Q: The target is a quercetin dioxygenase-like cupin family protein: MQKLSLDAKAREHLERAAASSTGRSAETLYGGHEHALRQTLIALRAGTTLSEHENPGEATVLVLRGRVRLRSGEESWEGMAGDLLLVPPARHSLEALEDAATLLTVVKAG

The starting nanobody, numbered sequentially, is: QVQLVETGGGLVQAGGSLRLSCAASGSTSGIYDMGWFRQAPGKEREFVATIRWSDGSTYYADSVKGRFTISRDNGKNMVYLQMHSLKPEDTAIYYCAAEVIDLNYINPYHIYWGQGTQVTVSS

Backbone model:
Amino acid sequence: MQKLSLDAKAREHLERAAASSTGRSAETLYGGHEHALRQTLIALRAGTTLSEHENPGEATVLVLRGRVRLRSGEESWEGMAGDLLLVPPARHSLEALEDAATLLTVVKAG
Amino acid sequence: QVQLVETGGGLVQAGGSLRLSCAASGSTSGIYDMGWFRQAPGKEREFVATIRWSDGSTYYADSVKGRFTISRDNGKNMVYLQMHSLKPEDTAIYYCAAEVIDLNYINPYHIYWGQGTQVTVSS
């Protein structure tokens, strides 16, 4: 597969997230053991929060649709479509303030 | 948690064949792919082969392409590495690896490793 439409993927997964009992839908668009790079499209229904996790290392969140809040400790940043959130090296959470689609990018060490 | 158990390693003559197996158990929902890495003495662990869980697509390191085949058992969390035309350079500890995607977390990628199985290819 040589080209993907993030707009089409965002639309598809936003529809799935709205119908989901968890309010989530995602698809890993690039990844696997043969690669260091990971890219996952994540759609969240408004009000859905992804749990805090241990430090992900090098990661960014590109907001494709809607609005989200990235929280780390007592700090938070809101992002809307077109914003790139630089994920801090500390524990954090992501909340959808509206129905939102994001592209998570992670480089795996090892 | 995912537990991986490798079997099938051993001693084989150059030109020979071996089949490695890896069984995954535990919390195996969300497996994205399963595959094999290897580590020779004094060298860094290197990618060998992987199979994507969604569509069965396979990927190989150049050094094993055409000689090794990765496959999986439908309906089971089993993956196999069929190795043919083995060379002394293939001597290494072979590790099974599974990447699991858990969407409850911002960083959803979790890689689990087996304890390894020794493959020794004599000249």

A: Every structure and binding effect here, however believable, is computed rather than measured.

Q: What do the binder mutations Y32->L in CDR1 and Y105->H in CDR3 do?

A: They are predicted to weaken binding greatly. Binder Y32 originally rests against target T28, G31 and G32, and binder Y105 against target S51 and H53. Leucine may cover the glycine stretch less well than a flat ring, but the mutant has no reliable modelled position to confirm this.

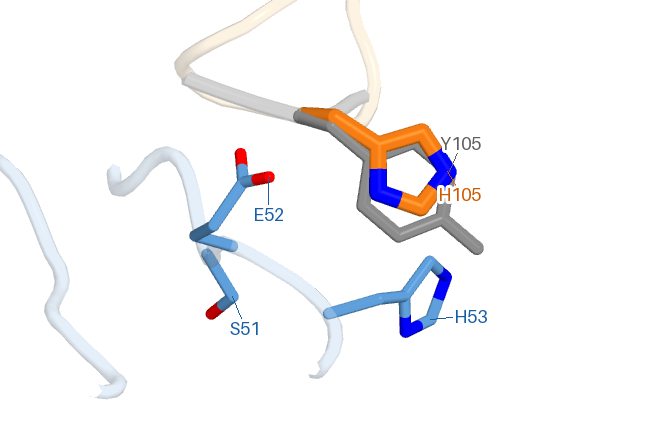
Binder Y105->H is shown near target S51, E52 and H53, with the old side chain gray, the new one orange and target residues blue. Throughout, dashed lines are the polar contacts of just the one model drawn; some don't hold up in repeat predictions, and the text doesn't count them.

Q: What about D33->H in CDR1 with L103->D in CDR3?

A: This is a much poorer predicted binder than the start, and its placement is uncertain. Binder D33 normally hydrogen-bonds to the backbone and side chain of target H33, while binder L103 touches target A26. Histidine may disrupt those bonds, and aspartate brings charge to a nonpolar contact.

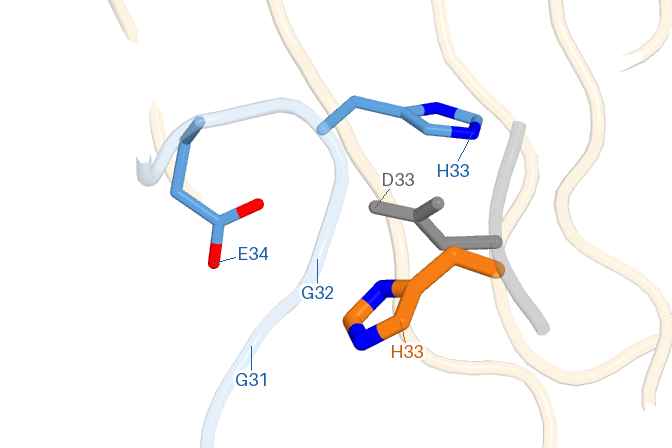
Binder D33->H is shown beside target G32, H33 and E34.

Q: And D33->Q with H110->V in CDR3?

A: Predicted binding weakens sharply, with no trustworthy complex. Glutamine may be too long to reproduce the aspartate's bonds to target H33, and valine's side chain cannot make the hydrogen bond that binder H110 offers target H53.

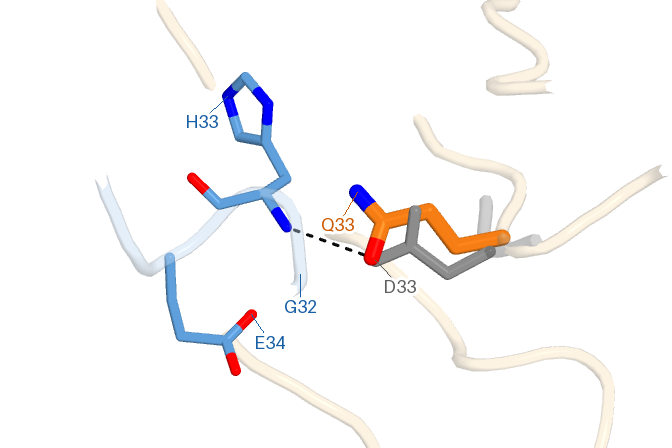
Binder D33->Q is shown with target G32, H33 and E34.

Q: How does R52->D in CDR2 fare with Y109->M in CDR3?

A: The pair is predicted to weaken binding severely. Binder R52 bonds to the backbone of target G31 and forms a salt bridge with target E34, which aspartate would probably repel. Binder Y109 lies against target R38, V106 and K108 and hydrogen-bonds to T40, and methionine lacks its hydroxyl. The new contacts cannot be modelled reliably.

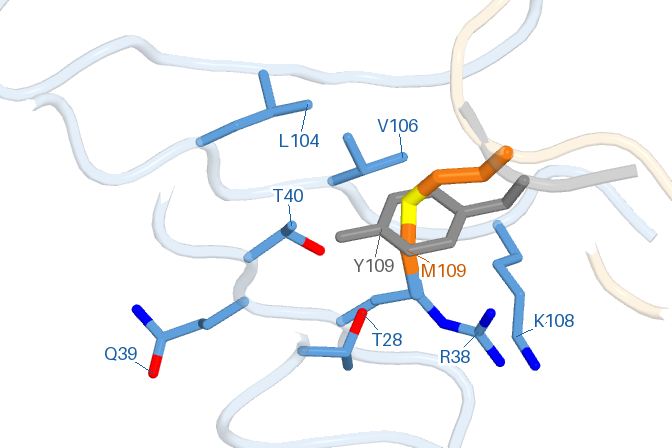
Binder Y109->M is shown among target R38, T40, V106 and K108.

Q: What happens with Y32->V and Y105->M?

A: The result is a far poorer predicted binder, so the start remains the current lead. The aromatic rings facing target G31 and G32 and target S51 and H53 are both gone. Without a dependable structure, neither loss can be singled out.

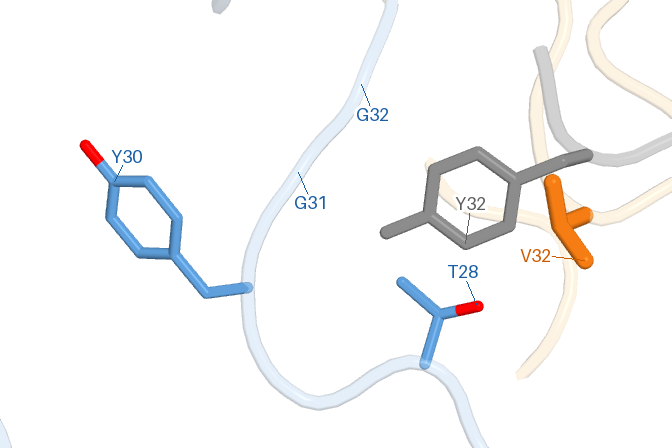
Binder Y32->V is shown near target T28, G31 and G32.

Q: What about Y105->D with N107->A, both in CDR3?

A: Predicted binding is essentially unchanged, and neither mutation is kept. Binder D105 touches and hydrogen-bonds to target H53, while A107 meets target P56 as the asparagine does. Binder I101 gains contact with target T28, and binder A97 loses its backbone bond to target H33. Position 105 apparently does not require a ring.

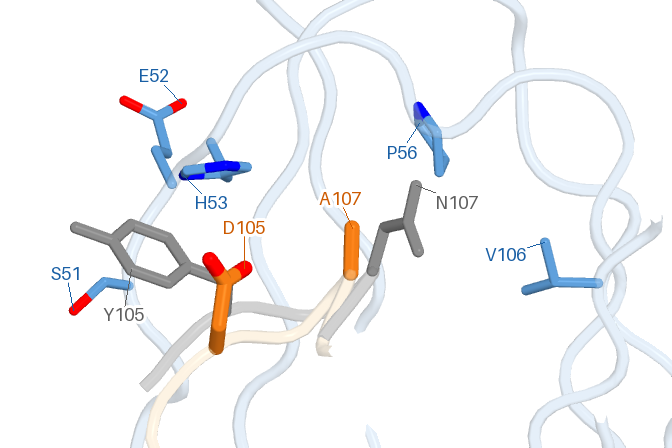
Binder Y105->D and N107->A are shown with target S51, H53 and P56.

Q: And L103->I with Y105->N?

A: This is a better predicted binder and becomes the current lead. Binder I103 reaches target S25 as well as A26, and binder I101 settles against target T28. Binder N105 gives up the tyrosine's packing and only grazes target E52. The branched isoleucine may fit this target strand better, although the step does not separate the mutations.

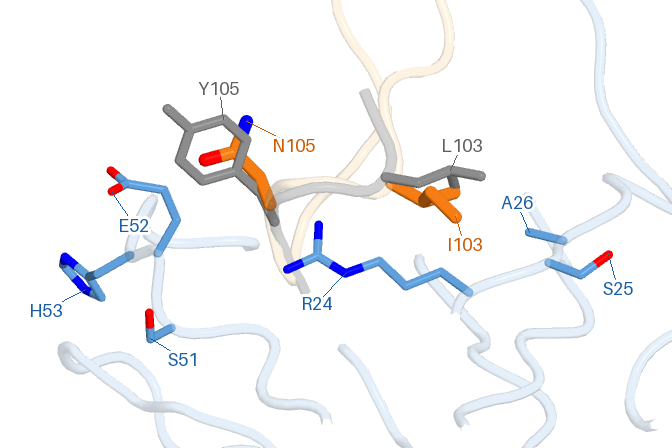
Binder L103->I and Y105->N are shown with target S25, A26, S51, E52 and H53.

Q: From that lead, what do Y109->E and H110->K do?

A: They are predicted to weaken binding greatly, leaving no credible placement. In the current lead, binder H110 has no persistent contact, whereas Y109 packs against target R38, V106 and K108 and bonds to T40. Losing the ring and hydroxyl therefore seems the likelier cause, even though glutamate might look suited to those basic neighbours.

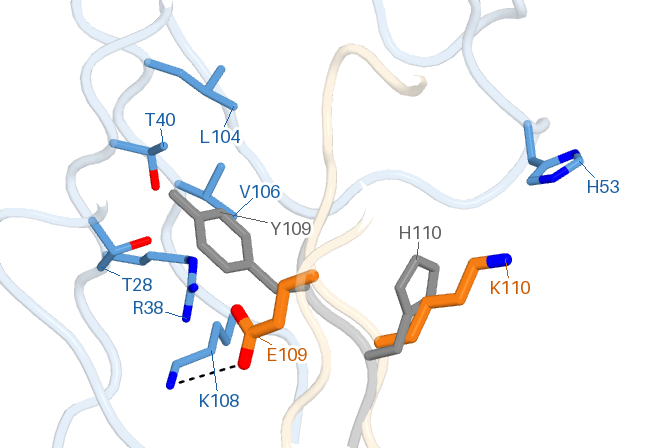
Binder Y109->E and H110->K are shown near target R38, T40, H53, V106 and K108.

Q: How about N107->H with I111->D in CDR3?

A: Together they are predicted to strengthen binding, and both enter the current lead. Binder H107 keeps the contact with target P56, adds E52 and H92, and hydrogen-bonds to H92. Binder D111 replaces packing against target K108 with a salt bridge, and binder E99 now pairs with that lysine too. These gains plausibly outweigh the lost contacts of binder T50 and A97 with target H33, and of binder I101 with target T28.

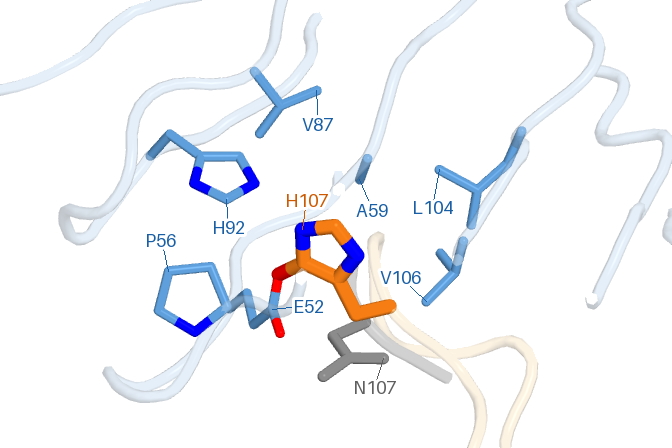
Binder N107->H is shown among target E52, P56 and H92.

Q: What follows from R52->K and Y59->K in CDR2?

A: They make a much poorer predicted binder. Binder K52 holds neither the arginine's bond to target G31 nor its salt bridge with E34. Binder K59 only brushes target E34, where the tyrosine packs, and binder F47 loses contact with target H33. Positive charge alone seems insufficient here, perhaps because arginine's reach and bonding geometry matter.

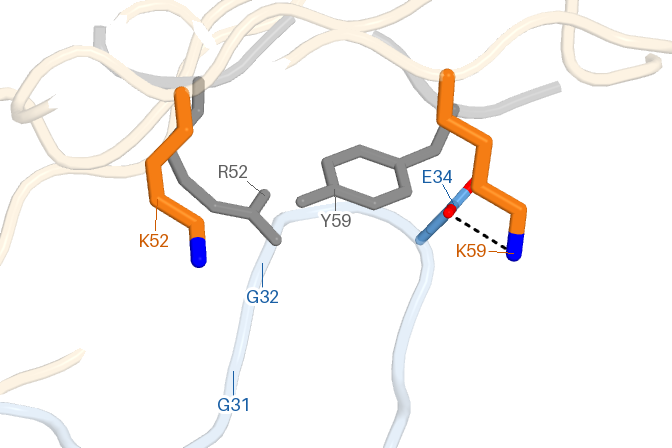
Binder R52->K and Y59->K are shown beside target G31, G32 and E34.

Q: And Y32->T with A97->E at the base of CDR3?

A: Binding is predicted to weaken drastically, and the complex is too uncertain to read. Threonine may be too small to cover target T28, G31 and G32 as the tyrosine does. Binder A97 sits just within reach of target H33, where glutamate could crowd the interface.

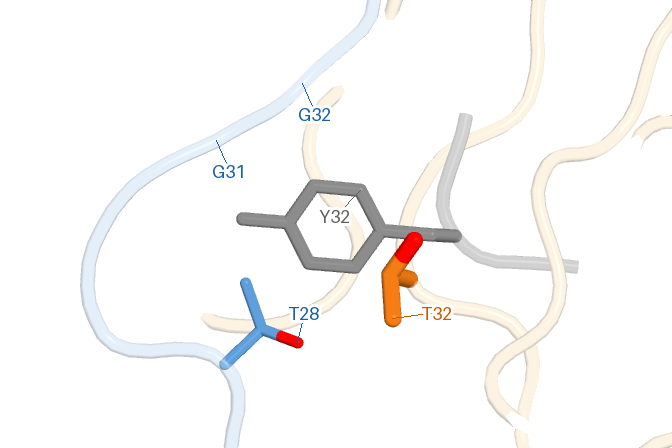
Binder Y32->T is shown with target T28, G31 and G32.

Q: What about Y59->Q with I106->D in CDR3?

A: That is a poorer predicted binder. Binder Q59 still lies against target E34. Binder I106 contacts target E52, H92 and L94, but D106 instead forms a salt bridge with target R24 and bonds to the S51 backbone. Binder N104 and H107 lose their hydrogen bonds to target R24 and H92, respectively. The new polar contacts apparently fail to repay the lost packing and bonds.

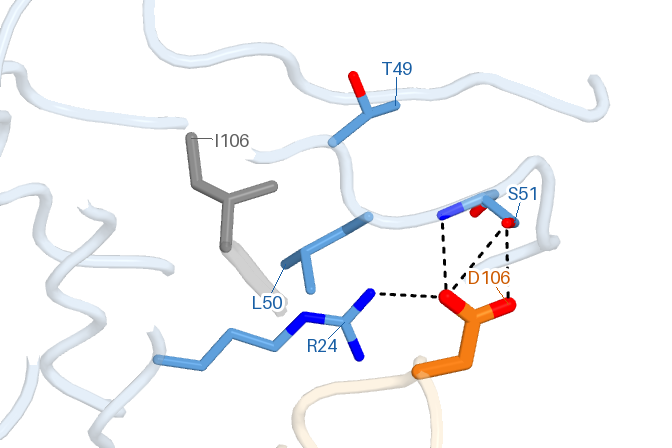
Binder I106->D is shown near target R24, L50 and S51, with the old binder laid onto the new pose.

Q: How do N105->S and P108->R in CDR3 fare?

A: They are predicted to weaken binding greatly, with no convincing bound arrangement. Binder N105 only skims target L50, S51 and E52, while P108 sits against target L104. Replacing a compact, rigid proline with a long, charged arginine could spoil both that nonpolar contact and the loop's shape.

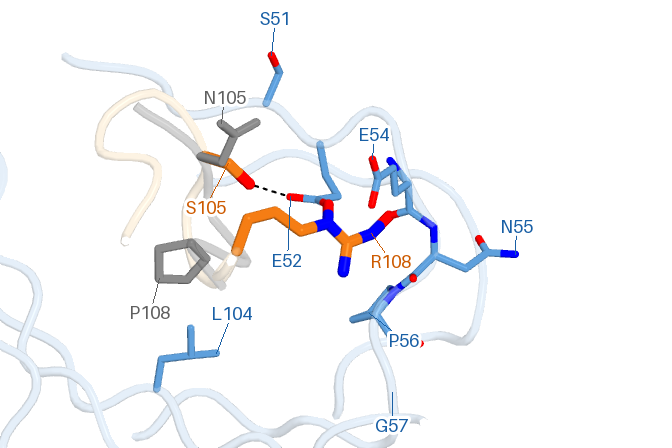
Binder P108->R and N105->S are shown near target S51, E52, P56 and L104.

Q: What does Y32->T do alongside N105->L?

A: This too is a far poorer predicted binder. Binder L105 stays as marginal as the asparagine near target L50, S51 and E52, but T32 loses the tyrosine's hold on target T28, G31 and G32. That points toward the missing ring, consistent with the other replacements of Y32, though none occurs alone.

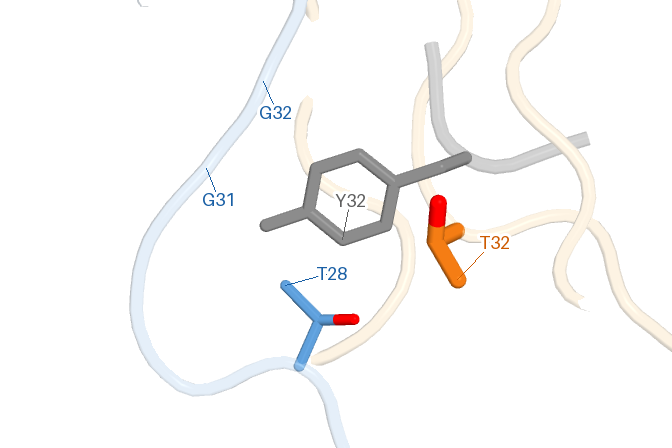
Binder Y32->T is shown beside target T28, G31 and G32.

Q: And R52->E with A98->Y in CDR3?

A: Predicted binding weakens severely, and the mutant cannot be placed with confidence. Glutamate puts a negative charge where binder R52 pairs with target E34 and bonds to G31. Binder A98 hardly reaches target H33, and there may be no room for a tyrosine.

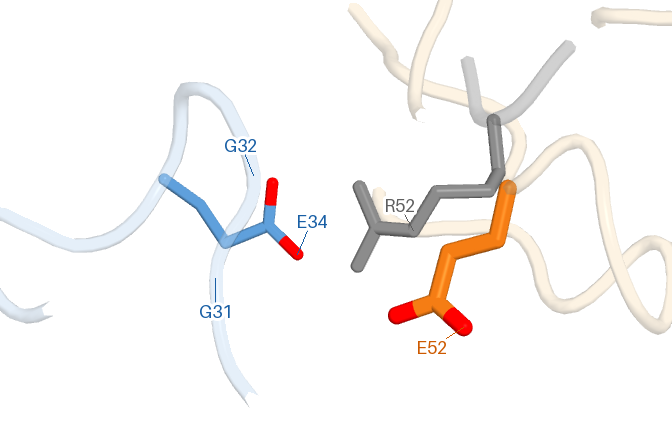
Binder R52->E is shown with target G31, G32 and E34.

Q: What about D33->H with Y109->D?

A: The design is a much poorer predicted binder, again without a reliable structure. It replaces both the aspartate that bonds to target H33 and the tyrosine that meets target R38, T40, V106 and K108, so separate anchors are probably disturbed together.

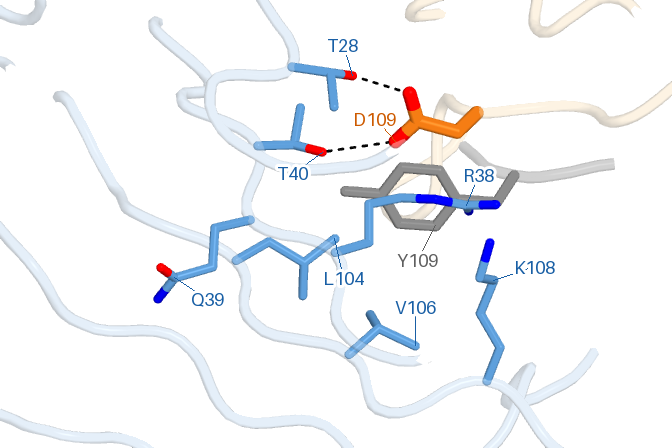
Binder Y109->D is shown among target R38, T40, V106 and K108.

Q: What happens when I103->L and H107->N restore the starting residues there?

A: Predicted binding holds about level, and the current lead stays. Binder L103 extends from target A26 to R24, S25 and I42 and makes a backbone bond to R24, while binder N104 loses its bond to that arginine. Binder N107 gives up target H92, keeps P56 and gains a backbone bond to E52. This hints that D111 matters more than H107 in their shared gain, though compensation is possible.

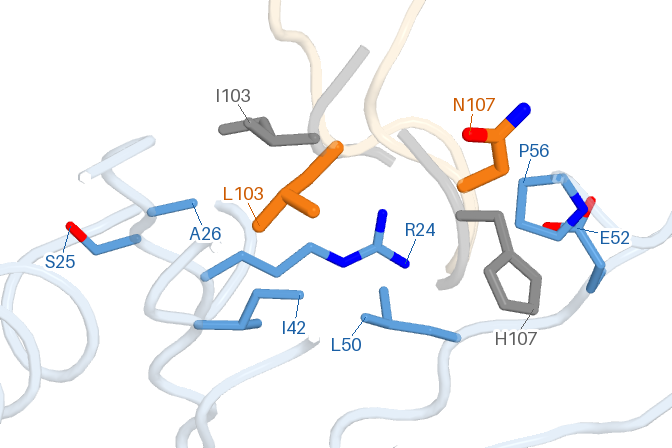
Binder I103->L and H107->N are shown with target R24, A26, I42, E52 and P56.

Q: And I106->F with H107->N?

A: This step is predicted to strengthen binding, and both mutations are kept. Binder F106 retains target H92 and L94, leaves E52, reaches L50, V61 and L70, and bonds backbone to backbone with S51. Binder N107 touches only target P56. Elsewhere, binder Y32 gains a bond to the target G31 backbone, while binder E99 loses packing against target R38. The larger ring probably fills a hydrophobic pocket more fully, although it is not tested alone.

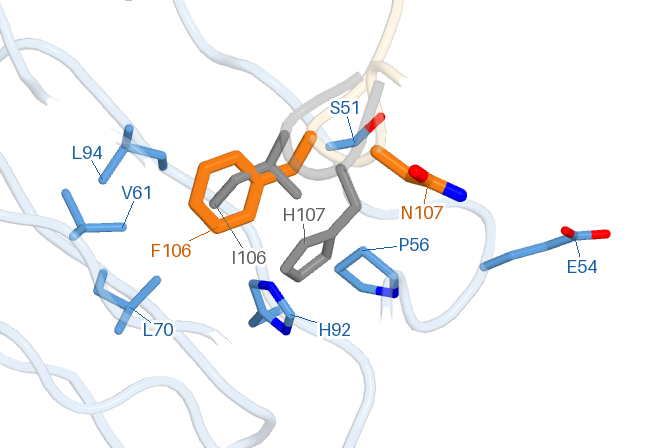
Binder I106->F and H107->N are shown among target S51, P56, V61, L70, H92 and L94.

Q: Which design is best overall?

A: The one carrying L103->I, Y105->N, I106->F and I111->D, with position 107 back to asparagine. It is a far better predicted binder than the start, and its interface is modelled with confidence.

Its sequence is: QVQLVETGGGLVQAGGSLRLSCAASGSTSGIYDMGWFRQAPGKEREFVATIRWSDGSTYYADSVKGRFTISRDNGKNMVYLQMHSLKPEDTAIYYCAAEVIDINNFNPYHDYWGQGTQVTVSS

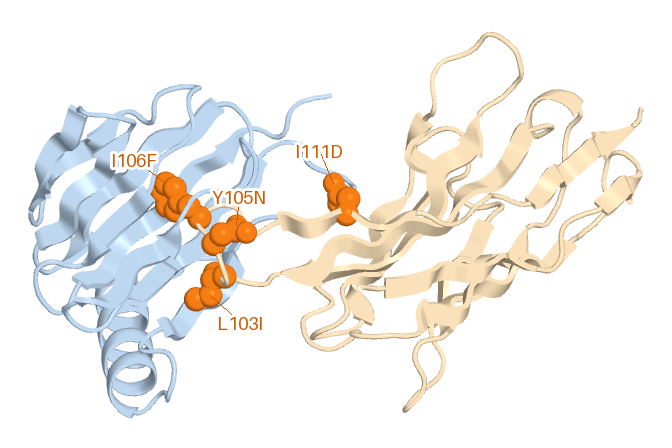
The whole final complex is shown with the target pale blue, the binder pale orange and the side chains that differ from the start as orange spheres.

Q: What does this target want from a binder?

A: Around the target loop from G31 to E34, the predictions favor an aromatic binder Y32 over the glycines, a short hydrogen-bonding D33 at target H33, and R52 paired with target E34. Binder F37, F47 and Y59 add aromatic packing around that loop.

In CDR3, they favor a large hydrophobic side chain at binder 106 for the pocket lined by target L50, V61, L70 and L94. They also favor isoleucine or leucine at 103 against target A26, proline at 108 against target L104, and tyrosine at 109 to pack and bond at target T40. Acidic binder residues at 99 and 111 complement target R38 and K108, while binder 105 and 107 accept several side chains.

The predictions disfavor removing the rings at binder 32 or 109, replacing D33, exchanging R52 even for lysine, and putting charge at 106 or 108. Because the mutations all come in pairs, these preferences for individual positions remain inferences.